Engineer: The target is a bacterial histidine kinase, possibly just one domain of it, and the site is a largely helical surface where greasy side chains lie among many glutamates. How does a binder cover the first without leaving the charges of the second unpaired? We start from an 85-residue minibinder.

Target: MTQQYLVGELSLILGELQAVATNEAAVRDIARLRQEAETTPPAALSHVMKRAVELTNRVCSDTLERGDVATFAREVTICAELRELGVCAGLLEEDQTSDETGLS

Starting binder: MSEKARELEERLKEKKKEFKEDFKEAVKEYREKVKELRENNGEYPEFYIYKIRKEIREGLFEKFEGEIEEFEELKEELREAIEEE

A model of the two together, with the target as the first chain:
């Protein structure tokens, strides 16, 4: 997976989350992470990826607490895509069978 | 608040807990399926990402379509009960 492709896909996935999220603080954090991904050296992308997963998990949890289950389902699919991108890029560990999704 | 509204709130709270746990298990199952697809199809990032995105979205939505609809109906019933007070 090329660096250019990885950064492009990460930015698109975060853009989808930004369009769905309704919490202003979350939207600003997503925008910040998109900017960081576009300017971060390859060696630092693992930190951006991990923070993106953590933020996505928080967005999903907040959406479910509001009772917006249709939006929650969309956000969780975005989280799953993000995690698989990270695994394919070698930035995240694949073996995550516990509460490491955005569902806890 | 009416007794009906309180009952509906409790049902929604219970459904939210059930939905969270069921969705957590569904995501775990889809991650295992994705792992099998990678092992059988090699590591073609473009093909892999496209296929995974499609399967994850379609499978998760289909599995929960009935639960989402039921939850939305309960939310509407609660809103109507509150507005009538």

Analyst: Two binder helices share the job. On the first, F19 and F23 cover the target's V69, F72, A73 and V76. On the second, R53 and R57 pair with the target's E16 and E81. Nothing here is measured in a lab: the structures are predicted, and each effect is judged from a computed score.

Engineer: What does K24Y, on the binder's first helix, do?

Analyst: It is superior by the score and becomes the working design. The lysine touched only the target's L103, whereas the tyrosine lies against F72, V76 and E100. A broad ring probably covers this mostly nonpolar patch better, even though the binder's F23 gives up F72.

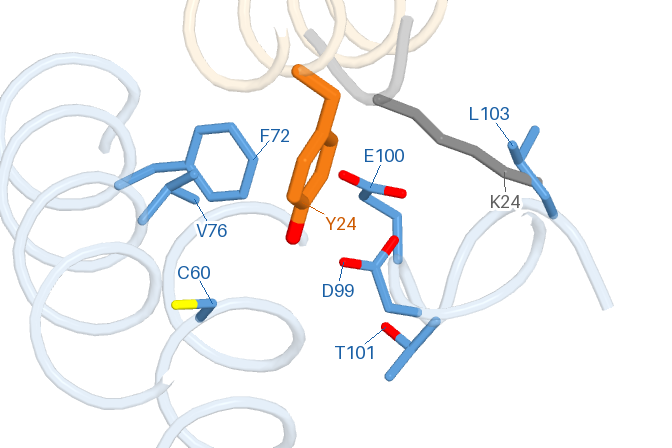
K24Y near the target's F72, V76, E100 and L103, with the old side chain gray, the new one orange and target residues blue. The close-ups each come from a single predicted structure, whose polar contacts are dashed; the text goes by what most predictions agree on, which may be fewer bonds.

Engineer: And K35R, farther along that helix?

Analyst: The edit is predicted to be advantageous, so it carries forward. Lysine formed a salt bridge with the target's E94. Arginine keeps it, adds one to E84 and rests against that residue too. Its wide guanidinium group seems suited to spanning two carboxylates.

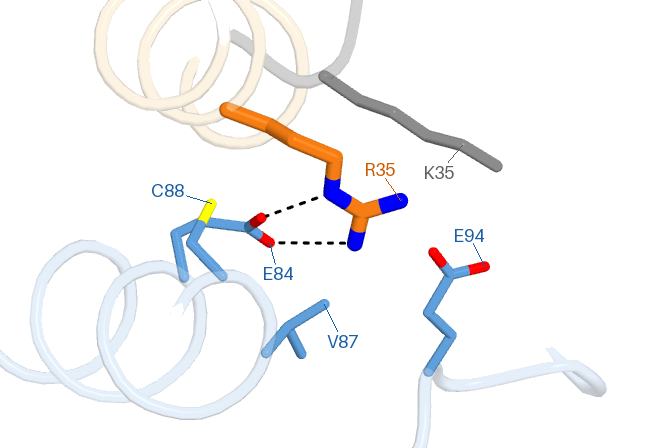
K35R with the target's E84 and E94.

Engineer: What about the same swap in the first helix at K20R?

Analyst: That mutant is inferior by the score, and K20 stays. Either side chain leans on the target's L64, and arginine finds no acidic partner. The binder's F19 slips off the target's A73, but the contacts don't clearly explain the decline.

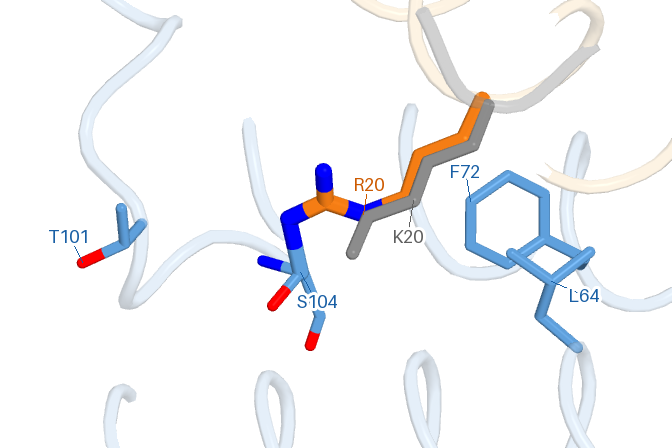
K20R beside the target's L64 and F72.

Engineer: How do K28G, F61W and E72D fare together?

Analyst: They are predicted to be damaging and are dropped. On the second helix, F61 covered the target's A73, R74 and T77, while tryptophan retains only R74. The binder's E72 sat near the like-charged target D68, and aspartate merely grazes V69. Position 28 has no lasting contact either way, though glycine can weaken a helix. The blame can't be divided.

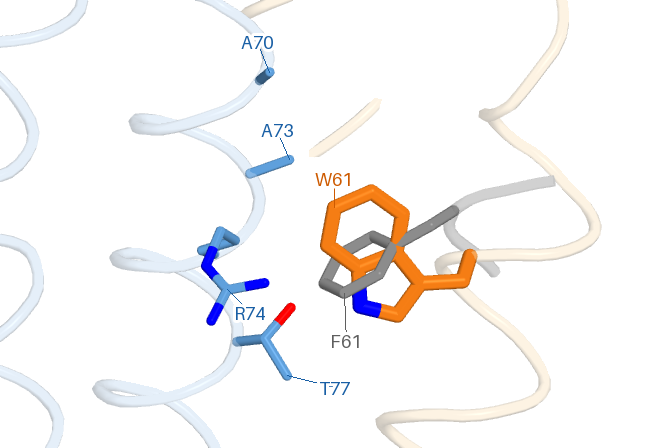
F61W with the target's A73, R74 and T77.

Engineer: Suppose the first helix takes R31K.

Analyst: By the score it is far inferior, so arginine remains. R31 lies along the target's A80, R83 and E84 and forms a salt bridge with E84, despite the nearby positive charge of R83. Lysine keeps only A80. Charge alone appears insufficient without arginine's reach and shape.

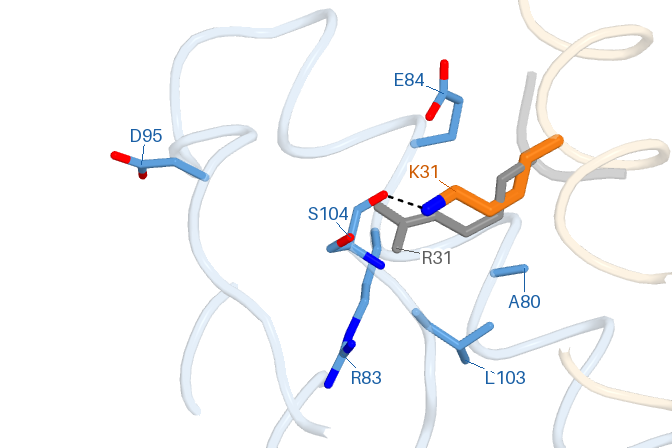
R31K near the target's A80, R83 and E84.

Engineer: What happens with I68M, on the second helix?

Analyst: It is predicted to be tolerated, with no real gain, and isn't adopted. Methionine sits on the target's V69 and A70 just as isoleucine does, which suggests that either nonpolar shape serves here.

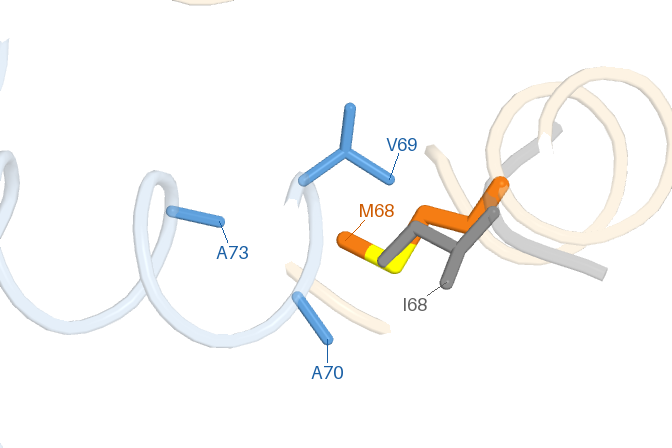
I68M against the target's V69 and A70.

Engineer: And E39N, toward the end of the first helix?

Analyst: The score is essentially level, and the working design stands. Glutamate had no persistent target contact, and asparagine only brushes the target's C88. This position seems too peripheral for the lost charge to matter.

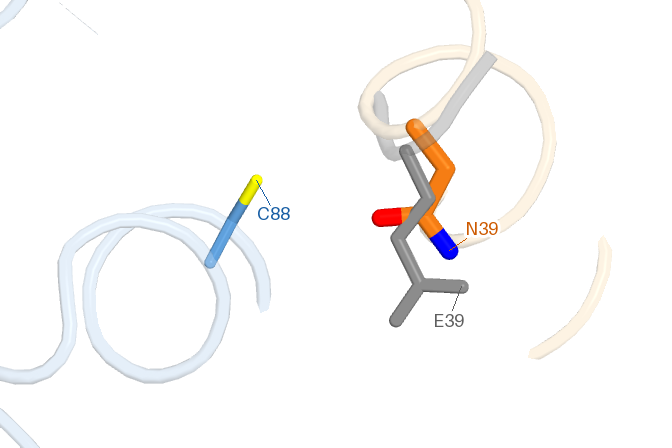
E39N near the target's C88.

Engineer: Take F19L, Y24I and R31Y, all on the first helix.

Analyst: The combination is predicted to be severely damaging and is set aside. The mutant can't be placed reliably on the target, so there are no new contacts to read. It removes the rings that covered the target's V69, F72, A73, V76 and L103, along with the arginine paired with E84. Any of those losses could contribute.

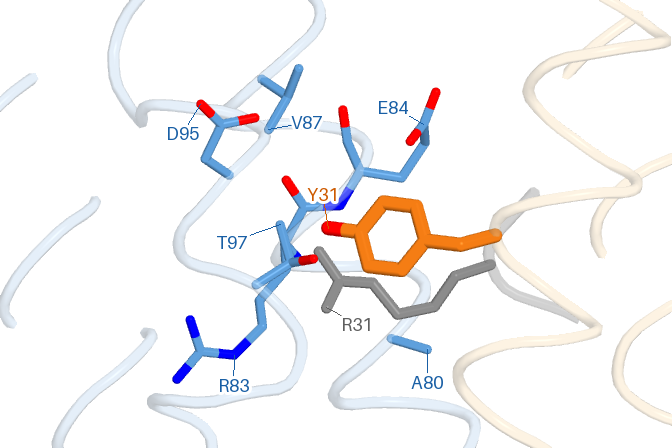
R31Y with the target's A80, R83 and E84.

Engineer: What does R31Q do by itself?

Analyst: This mutant is far inferior by the score, and we keep R31. Glutamine holds only the target's A80, with no salt bridge to E84. The binder shifts, and its Y30 loses the target's T77 and a hydrogen bond to E81. As with lysine, a polar stand-in apparently can't reproduce arginine's fit.

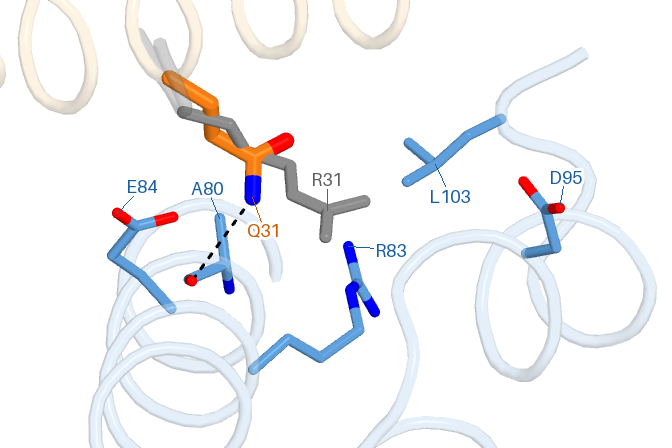
R31Q near the target's A80, R83 and E84.

Engineer: How about F19D, earlier in that helix?

Analyst: Heavy damage is predicted, so it goes no further. Phenylalanine covered the target's V69, F72 and A73, while aspartate scarcely reaches V69. The binder moves, its F23 sliding from V76 and T77 onto V69 and F72. A short, charged side chain is probably costly against so greasy a patch.

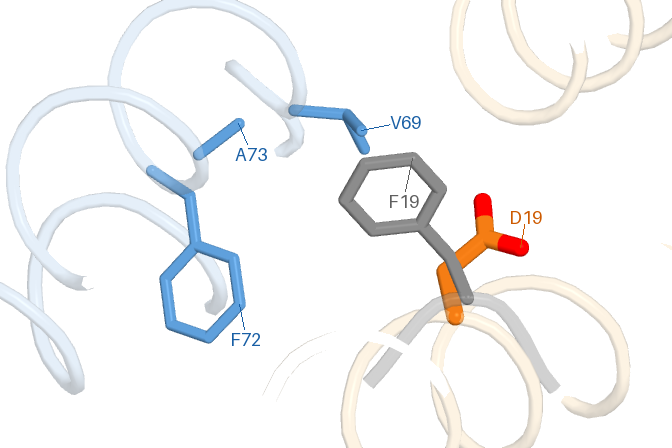
F19D with the target's V69, F72 and A73.

Engineer: And one turn along, F23T?

Analyst: It comes out far inferior by the score, and F23 is retained. The ring spanned the target's A73, V76 and T77, whereas threonine touches F72 and V76. Contact survives, but the smaller side chain likely fills the space poorly. The binder's Y30 also loses T77.

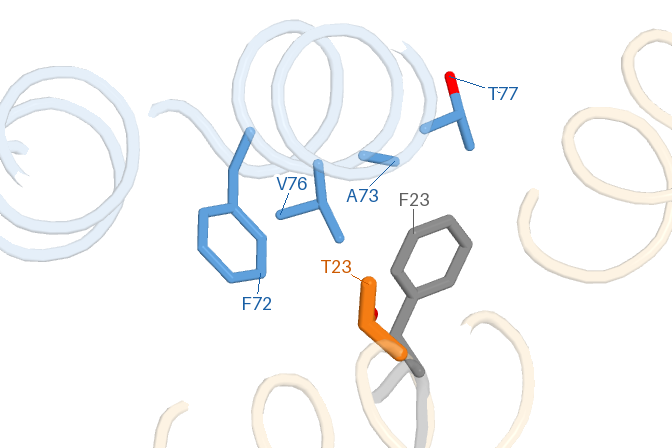
F23T among the target's F72, A73, V76 and T77.

Engineer: What follows from R35S, in the first helix?

Analyst: The edit is predicted to be strongly damaging and is discarded. Serine makes no lasting contact, so the salt bridges to the target's E84 and E94 both vanish. With the earlier lysine comparison, this suggests the position needs a long, positive side chain.

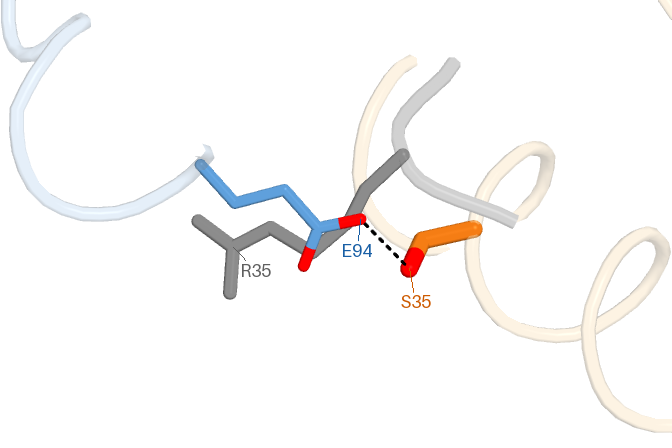
R35S near the target's E94, with the old binder overlaid on the new pose.

Engineer: On the second helix, what about R53K?

Analyst: Lysine is inferior by the score, leaving the working design unchanged. It preserves the salt bridge to the target's E81 but loses arginine's snug contact with that residue. The flat guanidinium may supply useful surface as well as charge.

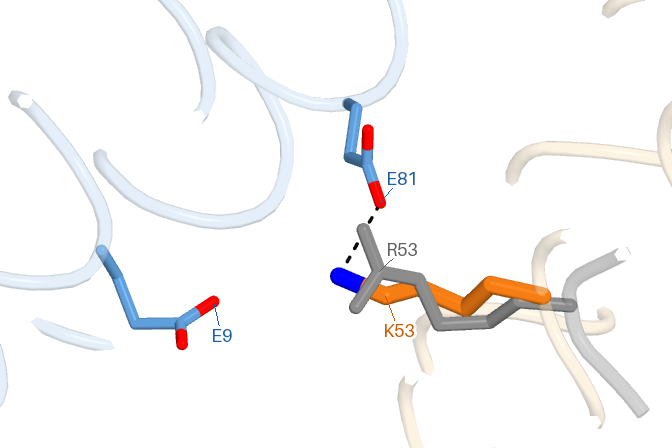
R53K with the target's E9 and E81.

Engineer: What if Y30H, E32K and E46N come together?

Analyst: That mutant is superior by the score, and all three edits enter the working design. On the second helix, E46 had no stable contact, while asparagine rests on the target's Y5 and E9 and hydrogen bonds to E9. A neutral amide plausibly suits that acidic neighbor better. On the first, histidine keeps tyrosine's contacts with T77 and E81, including the hydrogen bond, but loses A80. Position 32 stays out of contact. The binder's R53 also gains a salt bridge to the target's E16. No edit was isolated, so none can claim the credit.

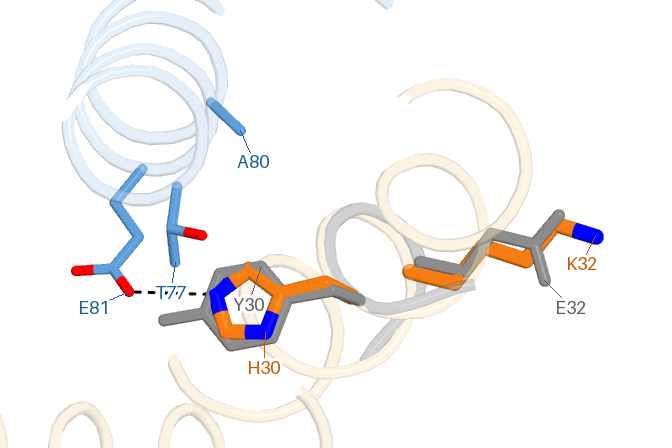
Y30H and E32K, with the target's T77, A80 and E81.

Engineer: How does E67Q, on the second helix, compare?

Analyst: It is predicted to be neutral and isn't carried forward. Neither side chain keeps a contact with the target, which probably explains the indifference.

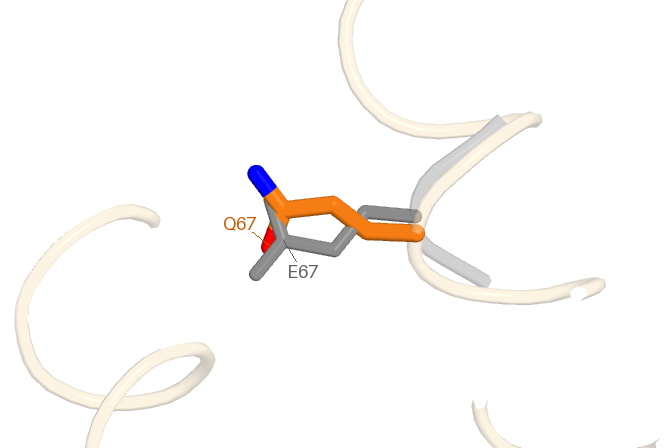
E67Q, with no target residue close enough to be drawn.

Engineer: And K20M with Y24F and N46D?

Analyst: The score rates that mutant inferior, so we leave it. Methionine adds the target's F72 to the existing L64 contact, and phenylalanine holds F72 and V76 but loses L103. Aspartate gives up asparagine's contacts with Y5 and E9, perhaps repelled by E9. The binder's K16 also loses its hydrogen bonds to the backbone of the target's L64 and E65. The effects can't be separated.

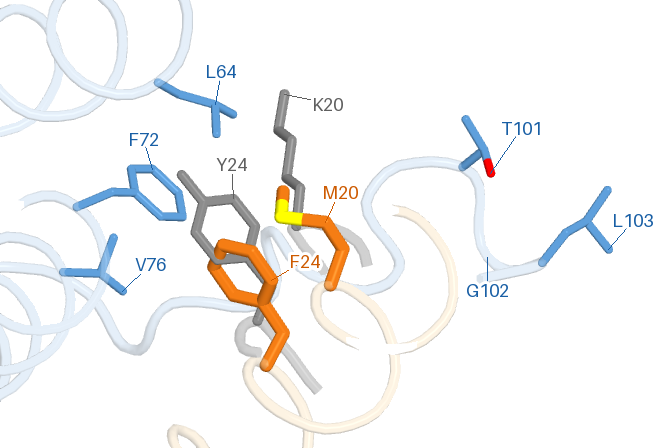
Y24F and K20M near the target's L64, F72, V76 and L103.

Engineer: What do E43D, Y50K and F61A give?

Analyst: Together they are predicted to be very damaging, and none is kept. E43, in the loop between the binder's helices, hydrogen bonded to the target's T2 and lay against Y5, while the shorter aspartate holds neither. Y50 covered L12 and E16, but lysine keeps only L12. Alanine at 61 abandons A73, R74 and T77. Contact thins in three places, with each share unknown.

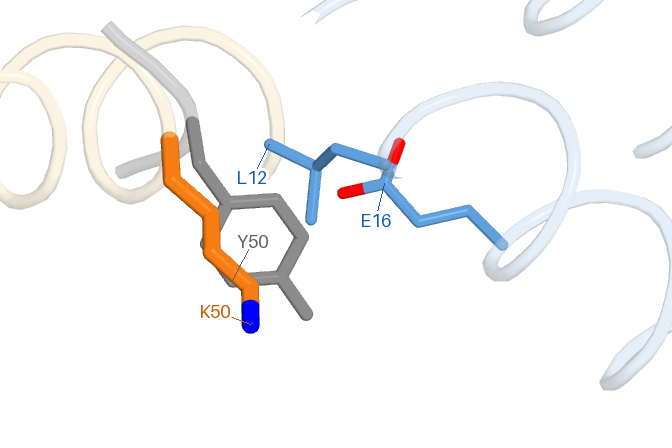
Y50K beside the target's L12 and E16.

Engineer: So which design is best overall?

Analyst: The one carrying K24Y, Y30H, E32K, K35R and E46N. It is far superior to the start by the score, and its interface is confidently predicted, though real binding is unknown.

Final binder: MSEKARELEERLKEKKKEFKEDFYEAVKEHRKKVRELRENNGEYPNFYIYKIRKEIREGLFEKFEGEIEEFEELKEELREAIEEE

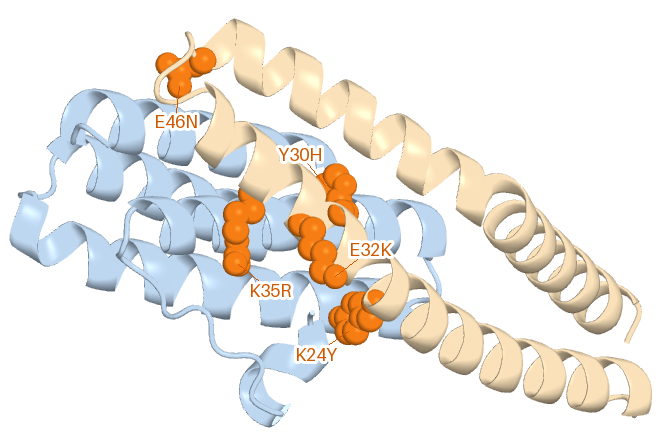
The whole final complex, with the target pale blue, the binder pale orange and the side chains that differ from the start as orange spheres.

Engineer: What does this target want from a binder?

Analyst: The predictions favor aromatic rings at binder positions 19, 23 and 24, over the target's nonpolar stretch from V69 to V76. They favor arginine over lysine at 31, 35 and 53, facing the target's E84, E94 and E81, though lysine does better at 20, which has no acidic partner. Evidence from combined edits more tentatively supports E43, N46, Y50 and F61. Positions 39, 67 and 68 accept the mild swaps tried. The changes to avoid, by these predictions, are shrinking the rings at 19 and 23, putting an acid on the greasy patch, and shortening or neutralizing the arginines that meet the target's glutamates.